Nanobody substitutions against a DUF732 domain-containing protein

The site on this DUF732 domain-containing protein from Oscillatoriales mixes nonpolar side chains with acidic, basic and amide groups across helices and loops. A binder must cover oily surface while accommodating neighbors that are costly to take out of water. All structures and binding outcomes here come from computation, and none has been measured.

Target sequence: MWKPSRIALSLALVLCTATQAKAQDFEEFLQGILTPEEIQVHQQVGSKKAMQLARETCTALNAGDSVTEFATEVAQAIASEGLPQEQLEVRALYSGKIIAVGVAMFCPEHLMQLQELQP

Starting nanobody: EVQLVESGGGLVQAGGSLRLSCAASGSISSIFSEGWYRQAPGKQRVVVASIEYNDDTYYSNSVKGRFTISRDNAKNTVYLQMNSLKPEDTAVYYCWLLNRALRLYWGQGTQVTVSS

Folding the sequences together gives this model.
């Protein structure tokens, strides 16, 4: 078992605990809003990649993209995978929910843009 | 439906303090996050502060260290304590609530005016 100094251990524990709690909250919230088909997509994508997309959403918005521009780019990337149409639709809906949760959790300064994604 | 009612706005001198309240009523099922935006004259509505259901908080750089968001879950009420107020803080303050279904609700706003 690795034994860092007291100062290094305390800092590492704080950072690790905060990161794990944020990731656990993201997963719990996401699981509560996904449909059964979207849960299957999430199991294939995995929590790490879903979190990456959520954080990349905020990176794009902070750089000046609109949420609709970013969501369109993600949908185009999904469409290029050559999947059957039914799978493409579920993947797109899933990705849209990841984008929305990402804004709500990680960049609430862009929260008003979520209204652009809703009918 | 959810209804949000802000209160606590008013006129205050620079350096002063105000406490805003946002009471939520109606079909409050699952709250993901709540917070405050503000809109200065002729400007877009921008984020001030937010609090997630797990009590994680966010503050814009312009208010960090001066404003504090808090929540009383028993009263379905969110508070914004605004200290060291500046004329630049003059705006209509809107509370918002985002539920677990990603529905976003807004209050009608309360005016805060900071005189020099």
């Amino acid at each position: 078992m690795w034994k860092p100094s007291r100062i290094a251990l305390s800092l590492a524990l704080v950072l690790c605990t905060a990161t794990q709690a944020k990731a656990q909250d993201f997963e719990e919230f996401l699981q509560g809003i996904l449909t059964p088909e979207e849960i299957q997509v999430h199991q294939q994508v995995g929590s790490k990649k879903a979190m990456q997309l959520a954080r990349e959403t905020c990176t794009a918005l902070n750089a000046g993209d609109s949420v609709t521009e970013f969501a369109t780019e993600v949908a185009q990337a999904i469409a290029s995978e050559g999947l059957p149409q039914e799978q493409l639709e579920v993947r797109a809906l899933y990705s849209g929910k990841i984008i929305a949760v990402g804004v709500a959790m990680f960049c609430p300064e862009h929260l008003m843009q979520l209204q652009e994604l809703q009918p | 439906e959810v209804q949000l009612v802000e209160s606590g706005g008013g006129l205050v001198q620079a350096g002063g303090s105000l406490r805003l309240s946002c009471a939520a009523s109606g079909s409050i099922s699952s709250i993901f996050s709540e917070g405050w935006y503000r809109q200065a004259p002729g400007k877009q509505r921008v984020v001030v502060a937010s609090i997630e259901y797990n009590d994680d908080t966010y503050y814009s750089n312009s208010v960090k260290g001066r404003f504090t968001i808090s929540r009383d879950n028993a009263k379905n009420t969110v508070y914004l304590q605004m200290n060291s107020l500046k004329p630049e803080d003059t705006a209509v303050y809107y509370c918002w609530l985002l539920n677990r279904a990603l529905r976003l609700y807004w209050g009608q706003g309360t005016q805060v005016t900071v005189s020099s």

Numbering is sequential along each chain, not by an antibody scheme. Substitutions are always in the nanobody, and each mutant is made from, and compared with, the best design so far.

The first mutant combines Tyr58→Val in CDR2 with Arg100→Tyr in CDR3. Tyr58 rests against target Pro108, and Arg100 against target Phe29. The pair is expected to hurt and is dropped. The model cannot place this mutant reliably, so its contacts are unknown. Valine may be too short to cover the proline, but either substitution could be responsible.

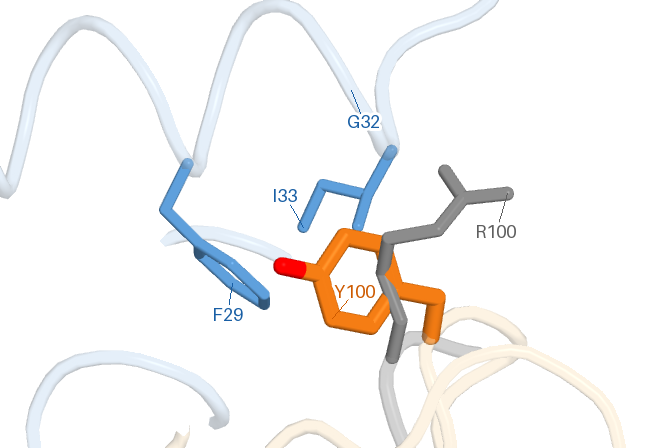
Arg100→Tyr near target Phe29, Gly32 and Ile33, with the old side chain gray, the new one orange and target residues blue. Each close-up shows one of several predicted models, with close polar atoms joined by dashes; some don't hold up in repeat predictions, and the text doesn't count them.

The next mutant pairs Ser30→Arg in CDR1 with Arg100→Glu. Ser30 has no lasting contact, while Arg100 lies on target Phe29. The modelled interaction gets stronger, and both are carried forward. Arg30 only grazes target Gly32, and Glu100 target Ile33. Elsewhere, nanobody Phe32 reaches target Val101, while nanobody Glu52 loses its salt bridge to target Lys22. Such light new contacts do not explain the gain.

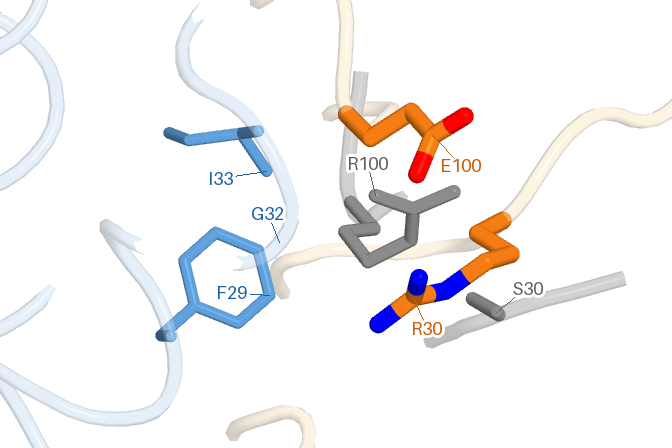
Ser30→Arg and Arg100→Glu beside target Phe29, Gly32 and Ile33.

Arg30→Val and Arg103→Leu replace side chains that just brush the target, Arg30 at Gly32 and CDR3's Arg103 at Gln118. The prediction is essentially unchanged, and neither is kept. Val30 has no stable contact and Leu103 still skims Gln118, suggesting that neither arginine contributes much in this design.

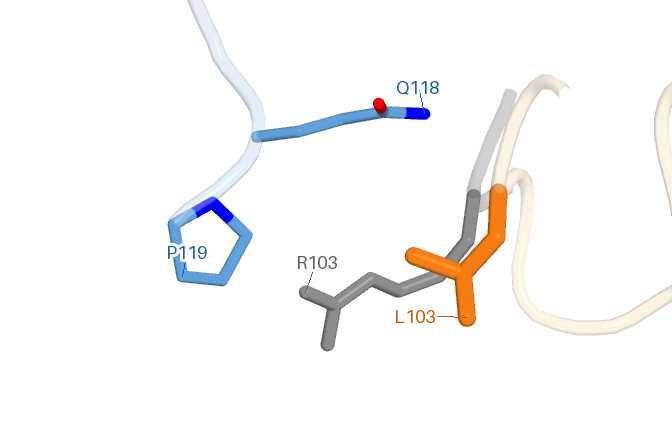
Arg103→Leu beside target Gln118 and Pro119.

Tyr53→Glu changes a CDR2 residue that lies against target Asp25 and Phe29 and hydrogen-bonds to the Asp25 backbone. It is disfavored by the calculation, so tyrosine stays. Glu53 loses the hydrogen bond and hardly reaches Phe29. The likely costs are the missing ring and a negative charge placed near Asp25.

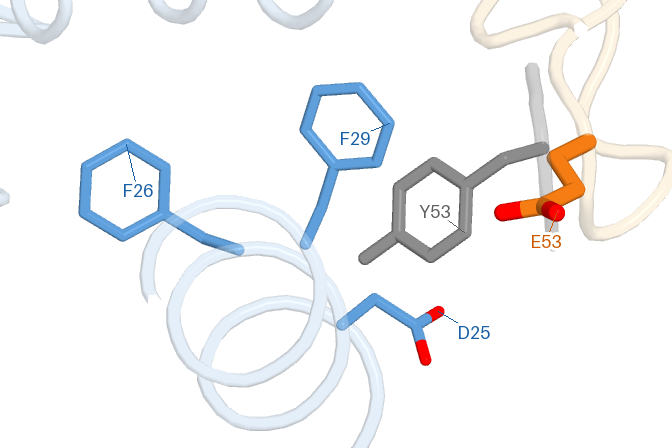
Tyr53→Glu with target Asp25, Phe26 and Phe29.

Leu102→Phe comes with Arg103→Lys. In CDR3, Leu102 sits against target Lys97 and Val101 and makes a backbone hydrogen bond to target Gln118, which Arg103 lightly touches. The mutant comes out level in the prediction and is not adopted. Phe102 keeps those contacts and adds target Ile33 and Ala100, while Lys103 has no regular partner. The site seems to accept a larger nonpolar group without rewarding it.

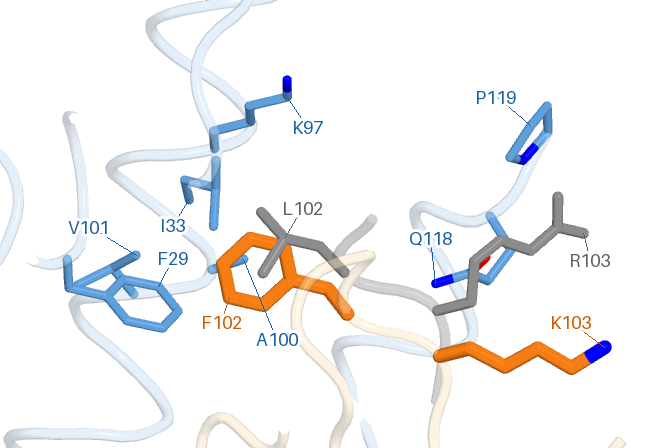
Leu102→Phe and Arg103→Lys among target Ile33, Lys97, Ala100, Val101 and Gln118.

Another mutant joins Arg30→Ser to Tyr58→Trp. Arg30 grazes target Gly32, and Tyr58 covers target Pro108 and hydrogen-bonds to target Glu109. The combination is expected to help and becomes the best design so far. Ser30 makes no steady contact, while Trp58 lies across both Pro108 and Glu109. Nanobody Trp96 and Leu104 gain contact with target Met112, and nanobody Arg45 hydrogen-bonds to target Gln115, although nanobody Tyr37 loses its hydrogen bonds to the target backbone. The broader ring plausibly covers the loop better, but its effect is not isolated.

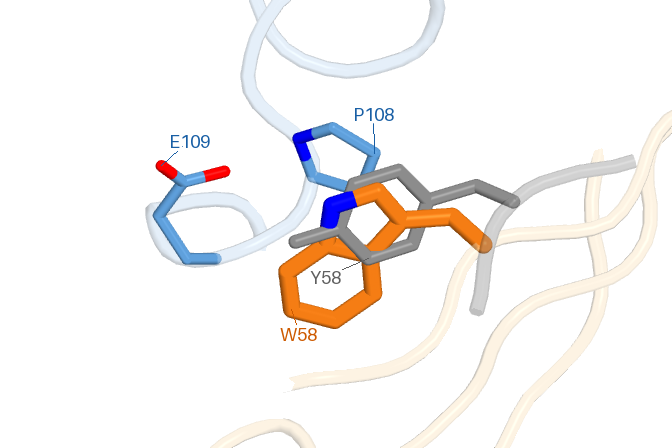
Tyr58→Trp at target Pro108 and Glu109.

Trp58→Lys is tried with Leu102→Tyr. Trp58 covers target Pro108 and Glu109, and Leu102 meets target Ile33, Lys97 and Val101, with its backbone bonded to Gln118. The modelled interaction gets much weaker, and both are discarded. No dependable binding arrangement emerges. Lysine could in principle pair with Glu109 but offers proline no flat face. Since phenylalanine is tolerated at 102, any harm from tyrosine might come from burying its hydroxyl.

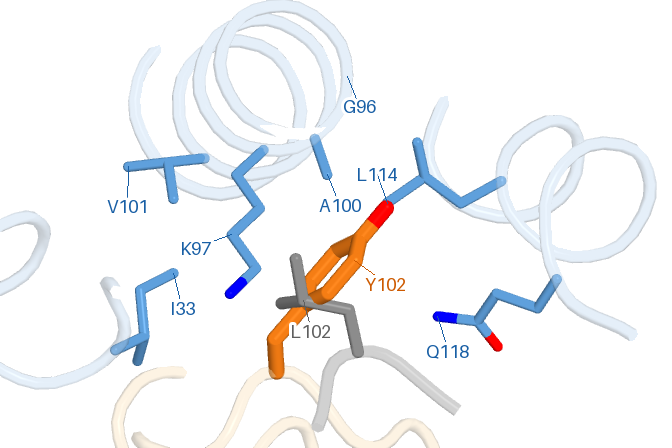
Leu102→Tyr surrounded by target Ile33, Lys97, Ala100, Val101 and Gln118.

Phe32→Leu and Asn54→Thr alter CDR1 and CDR2. Phe32 contacts target Phe29, Val101, Ala104 and Met105, and Asn54 hydrogen-bonds to target Asp25. This mutant comes out ahead in the prediction, and both substitutions stay. Leu32 retains Phe29, Val101 and Ala104, Thr54 rests against Asp25 without the hydrogen bond, and nanobody Glu52 now meets Met105. Leucine may fit the nonpolar patch more comfortably, though the credit cannot be divided.

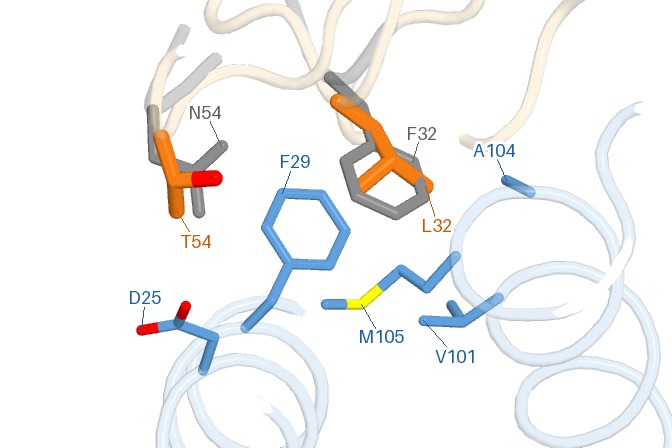
Phe32→Leu and Asn54→Thr with target Asp25, Phe29, Val101, Ala104 and Met105.

Ser30→Arg is now made alone, replacing a serine with no consistent target contact. It is favored by the calculation and carried forward. This time Arg30 lies against target Phe29, where its long chain and flat, charged end could suit the aromatic ring. It only grazed Gly32 earlier, so its value probably depends on the surrounding residues.

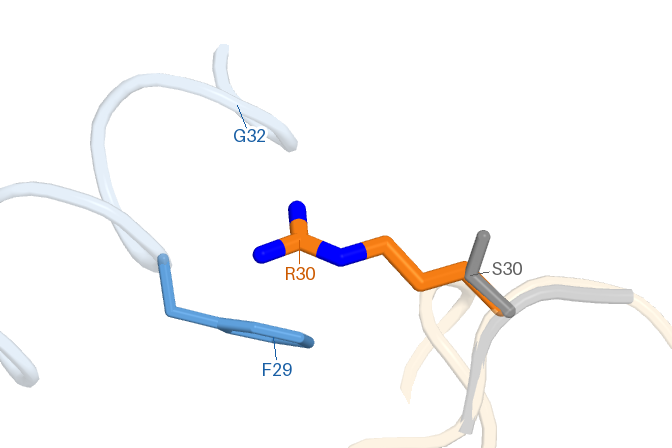
Ser30→Arg next to target Phe29 and Gly32.

Asp56→Glu is combined with Leu98→Arg. Asp56, in CDR2, forms a salt bridge with target Lys22 but also lies near the like-charged target Asp25. Leu98, in CDR3, touches target Leu114. The pair is expected to hurt badly and is left behind. The model finds no trustworthy placement. Putting arginine into nonpolar surroundings is a plausible cause, though the longer acid could also contribute.

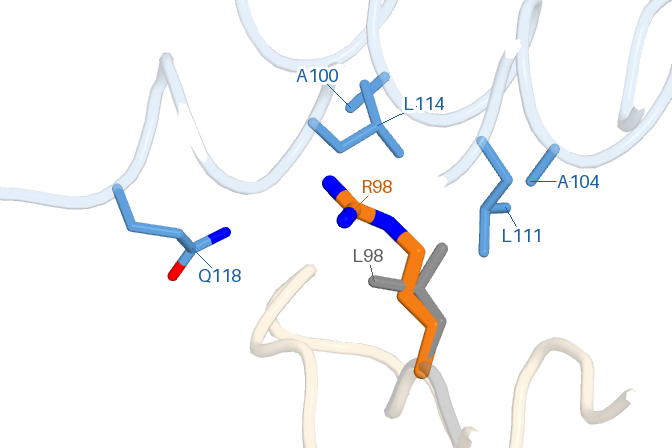
Leu98→Arg, overlaid on the earlier design's pose, near target Ala100, Ala104, Leu111 and Leu114.

Thr54→Tyr and Leu98→Ser replace the threonine against target Asp25 and the leucine against target Leu114. The mutant falls far behind in the prediction and is set aside. The nanobody shifts position. Tyr54 hydrogen-bonds to target Asp25 and the backbone of Ala21 and Lys22, and reaches Met105 and Phe106, while Ser98 only skims target Ala104 and Leu111. Nanobody Leu32 loses target Val101. Tyrosine's new contacts apparently cannot offset the disturbed fit, whichever substitution causes it.

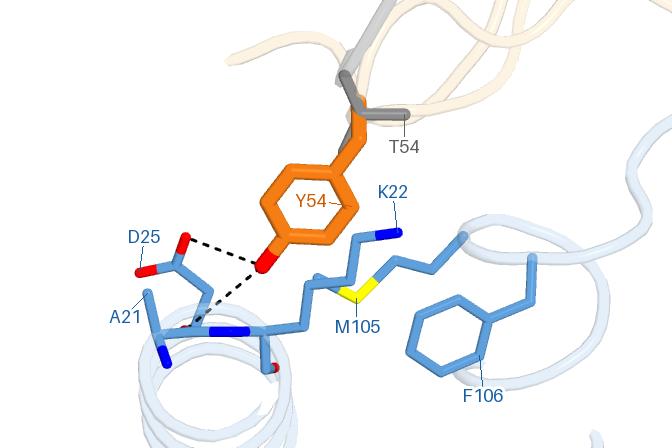
Thr54→Tyr with target Ala21, Lys22, Asp25, Met105 and Phe106, the old binder overlaid on the new pose.

Trp96→Val is paired with Arg103→Asn. Trp96, at the base of CDR3, lies on target Leu111 and Met112, whereas Arg103 scarcely meets target Gln118. The calculation strongly disfavors the mutant, which is not kept. Its position on the target is uncertain. Because mutants with leucine or lysine at 103 show little change, losing the large tryptophan surface is the likelier cause.

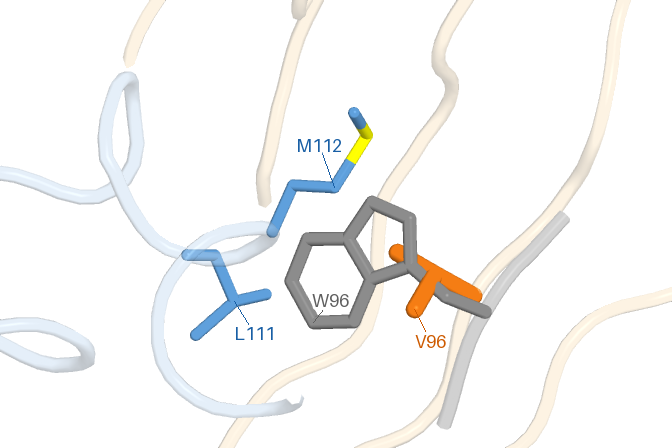
Trp96→Val beside target Leu111 and Met112.

Tyr53→Asp and Asp56→Thr move an acid within CDR2. Tyr53 touches target Phe29 and hydrogen-bonds to the backbone of target Asp25, and Asp56 pairs with target Lys22 close to Asp25. The modelled interaction weakens sharply, so neither is retained. Thr56 hydrogen-bonds to Asp25, but Asp53 makes only glancing contact with Phe29. Nanobody Arg30 loses Phe29, and Leu32 loses target Val101 and Ala104. As with glutamate, an acid seems a poor replacement for the ring at 53, although the lost salt bridge may matter too.

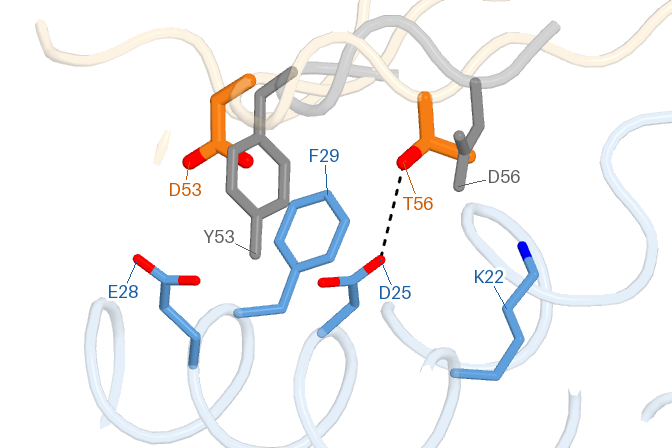
Tyr53→Asp and Asp56→Thr near target Lys22, Asp25, Glu28 and Phe29.

Arg30→Glu accompanies Leu32→Phe. Both old residues touch target Phe29, and Leu32 also meets target Val101, Ala104 and Met105. The mutant comes out behind in the prediction and is dropped. Phe32 reaches the same partners as leucine, but Glu30 holds no contact. Losing arginine's contact with Phe29 would account for the decline, though phenylalanine may share the blame.

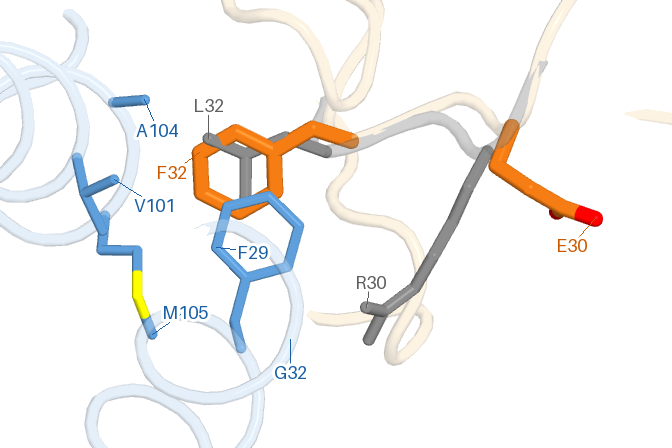
Arg30→Glu and Leu32→Phe with target Phe29, Gly32, Val101, Ala104 and Met105.

Glu52→Leu replaces a CDR2 residue that forms a salt bridge with target Lys22 and lies against target Met105. The modelled interaction gets stronger, making this the best design so far. Leu52 gives up the salt bridge and keeps Met105. An exposed ion pair often contributes little, and leucine can probably cover methionine without the cost of stripping water from a carboxylate.

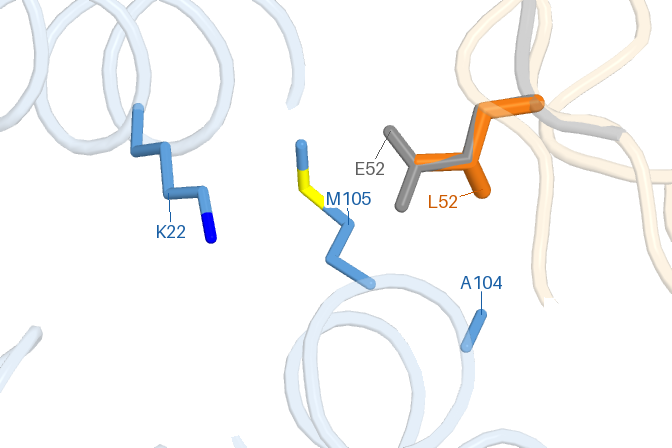
Glu52→Leu beside target Lys22, Ala104 and Met105.

Tyr53→His is made with Arg103→Tyr. Tyr53 bonds to the backbone of target Asp25 and contacts target Phe29, while Arg103 brushes target Gln118. The substitutions are expected to hurt and are not taken up. His53 still meets Phe29 but lacks the hydrogen bond, and Tyr103 remains peripheral. This suggests that a ring alone is not enough at 53 and that tyrosine's reach and hydroxyl matter.

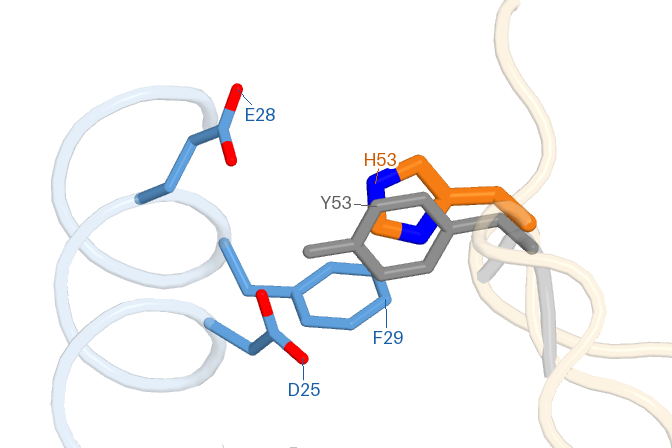
Tyr53→His with target Asp25, Glu28 and Phe29.

Leu102→Thr changes the residue set among target Ile33, Lys97, Ala100 and Val101, with a backbone hydrogen bond to target Gln118. It is heavily disfavored by the calculation, so leucine remains. Thr102 keeps Lys97, Ala100 and the hydrogen bond but loses Ile33 and Val101. It is probably too short and polar for a space that leucine or phenylalanine can fill.

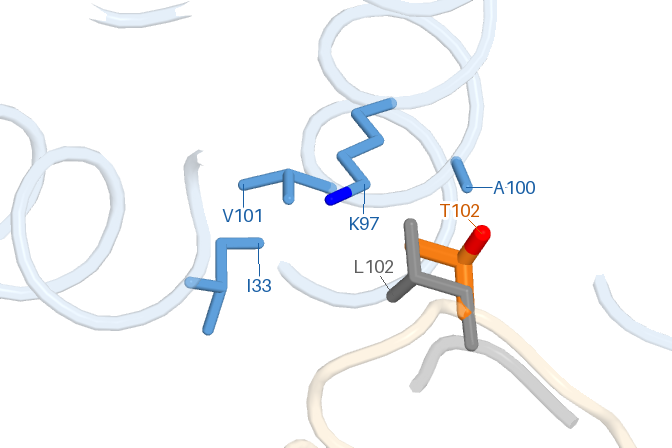
Leu102→Thr among target Ile33, Lys97, Ala100 and Val101.

Leu52→Thr is combined with Trp58→Tyr. Leu52 covers target Met105, and Trp58 spans target Pro108 and Glu109. The mutant comes out far behind in the prediction, and neither substitution is kept. Thr52 hardly reaches Met105. Tyr58 contacts Pro108 and hydrogen-bonds to Glu109, and nanobody Tyr37 regains its bonds to the target backbone, but Arg30 loses target Phe29 and Leu32 loses target Val101 and Ala104. The recovered hydrogen bonds seem a poor exchange for nonpolar contact.

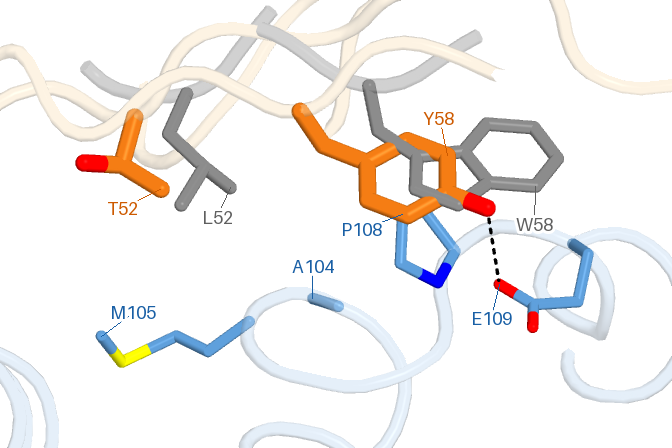
Leu52→Thr and Trp58→Tyr with target Ala104, Met105, Pro108 and Glu109.

The best design overall carries Ser30→Arg, Phe32→Leu, Glu52→Leu, Asn54→Thr, Tyr58→Trp and Arg100→Glu. It comes out far ahead of the starting nanobody in the prediction, with a confidently modelled interface.

Final nanobody: EVQLVESGGGLVQAGGSLRLSCAASGSISRILSEGWYRQAPGKQRVVVASILYTDDTWYSNSVKGRFTISRDNAKNTVYLQMNSLKPEDTAVYYCWLLNEALRLYWGQGTQVTVSS

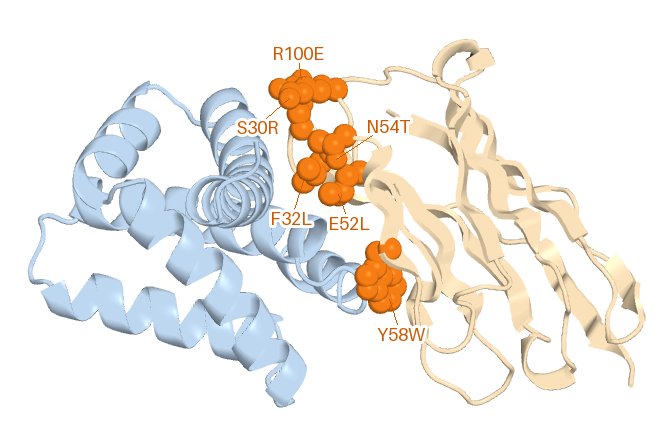
The whole final complex, with the target pale blue, the nanobody pale orange and side chains that differ from the start as orange spheres.

The predictions favor a binder that covers this target's nonpolar surface with well-fitted side chains. The clearest preferences, from single substitutions, are leucine at nanobody position 52 against target Met105, a sizeable hydrophobic residue at 102 against Ile33 and Val101, tyrosine at 53 against Phe29 and the Asp25 backbone, and arginine at 30 where it can reach Phe29. Paired substitutions lend weaker support to tryptophan at 58 over Pro108, tryptophan at 96 over Leu111 and Met112, leucine at 32 and 98, and a compact residue at 54. Position 103 appears to contribute little.

The calculations argue against acids at 53, against short or charged replacements for these hydrophobic residues, and against giving up nonpolar contact merely to gain a hydrogen bond or salt bridge.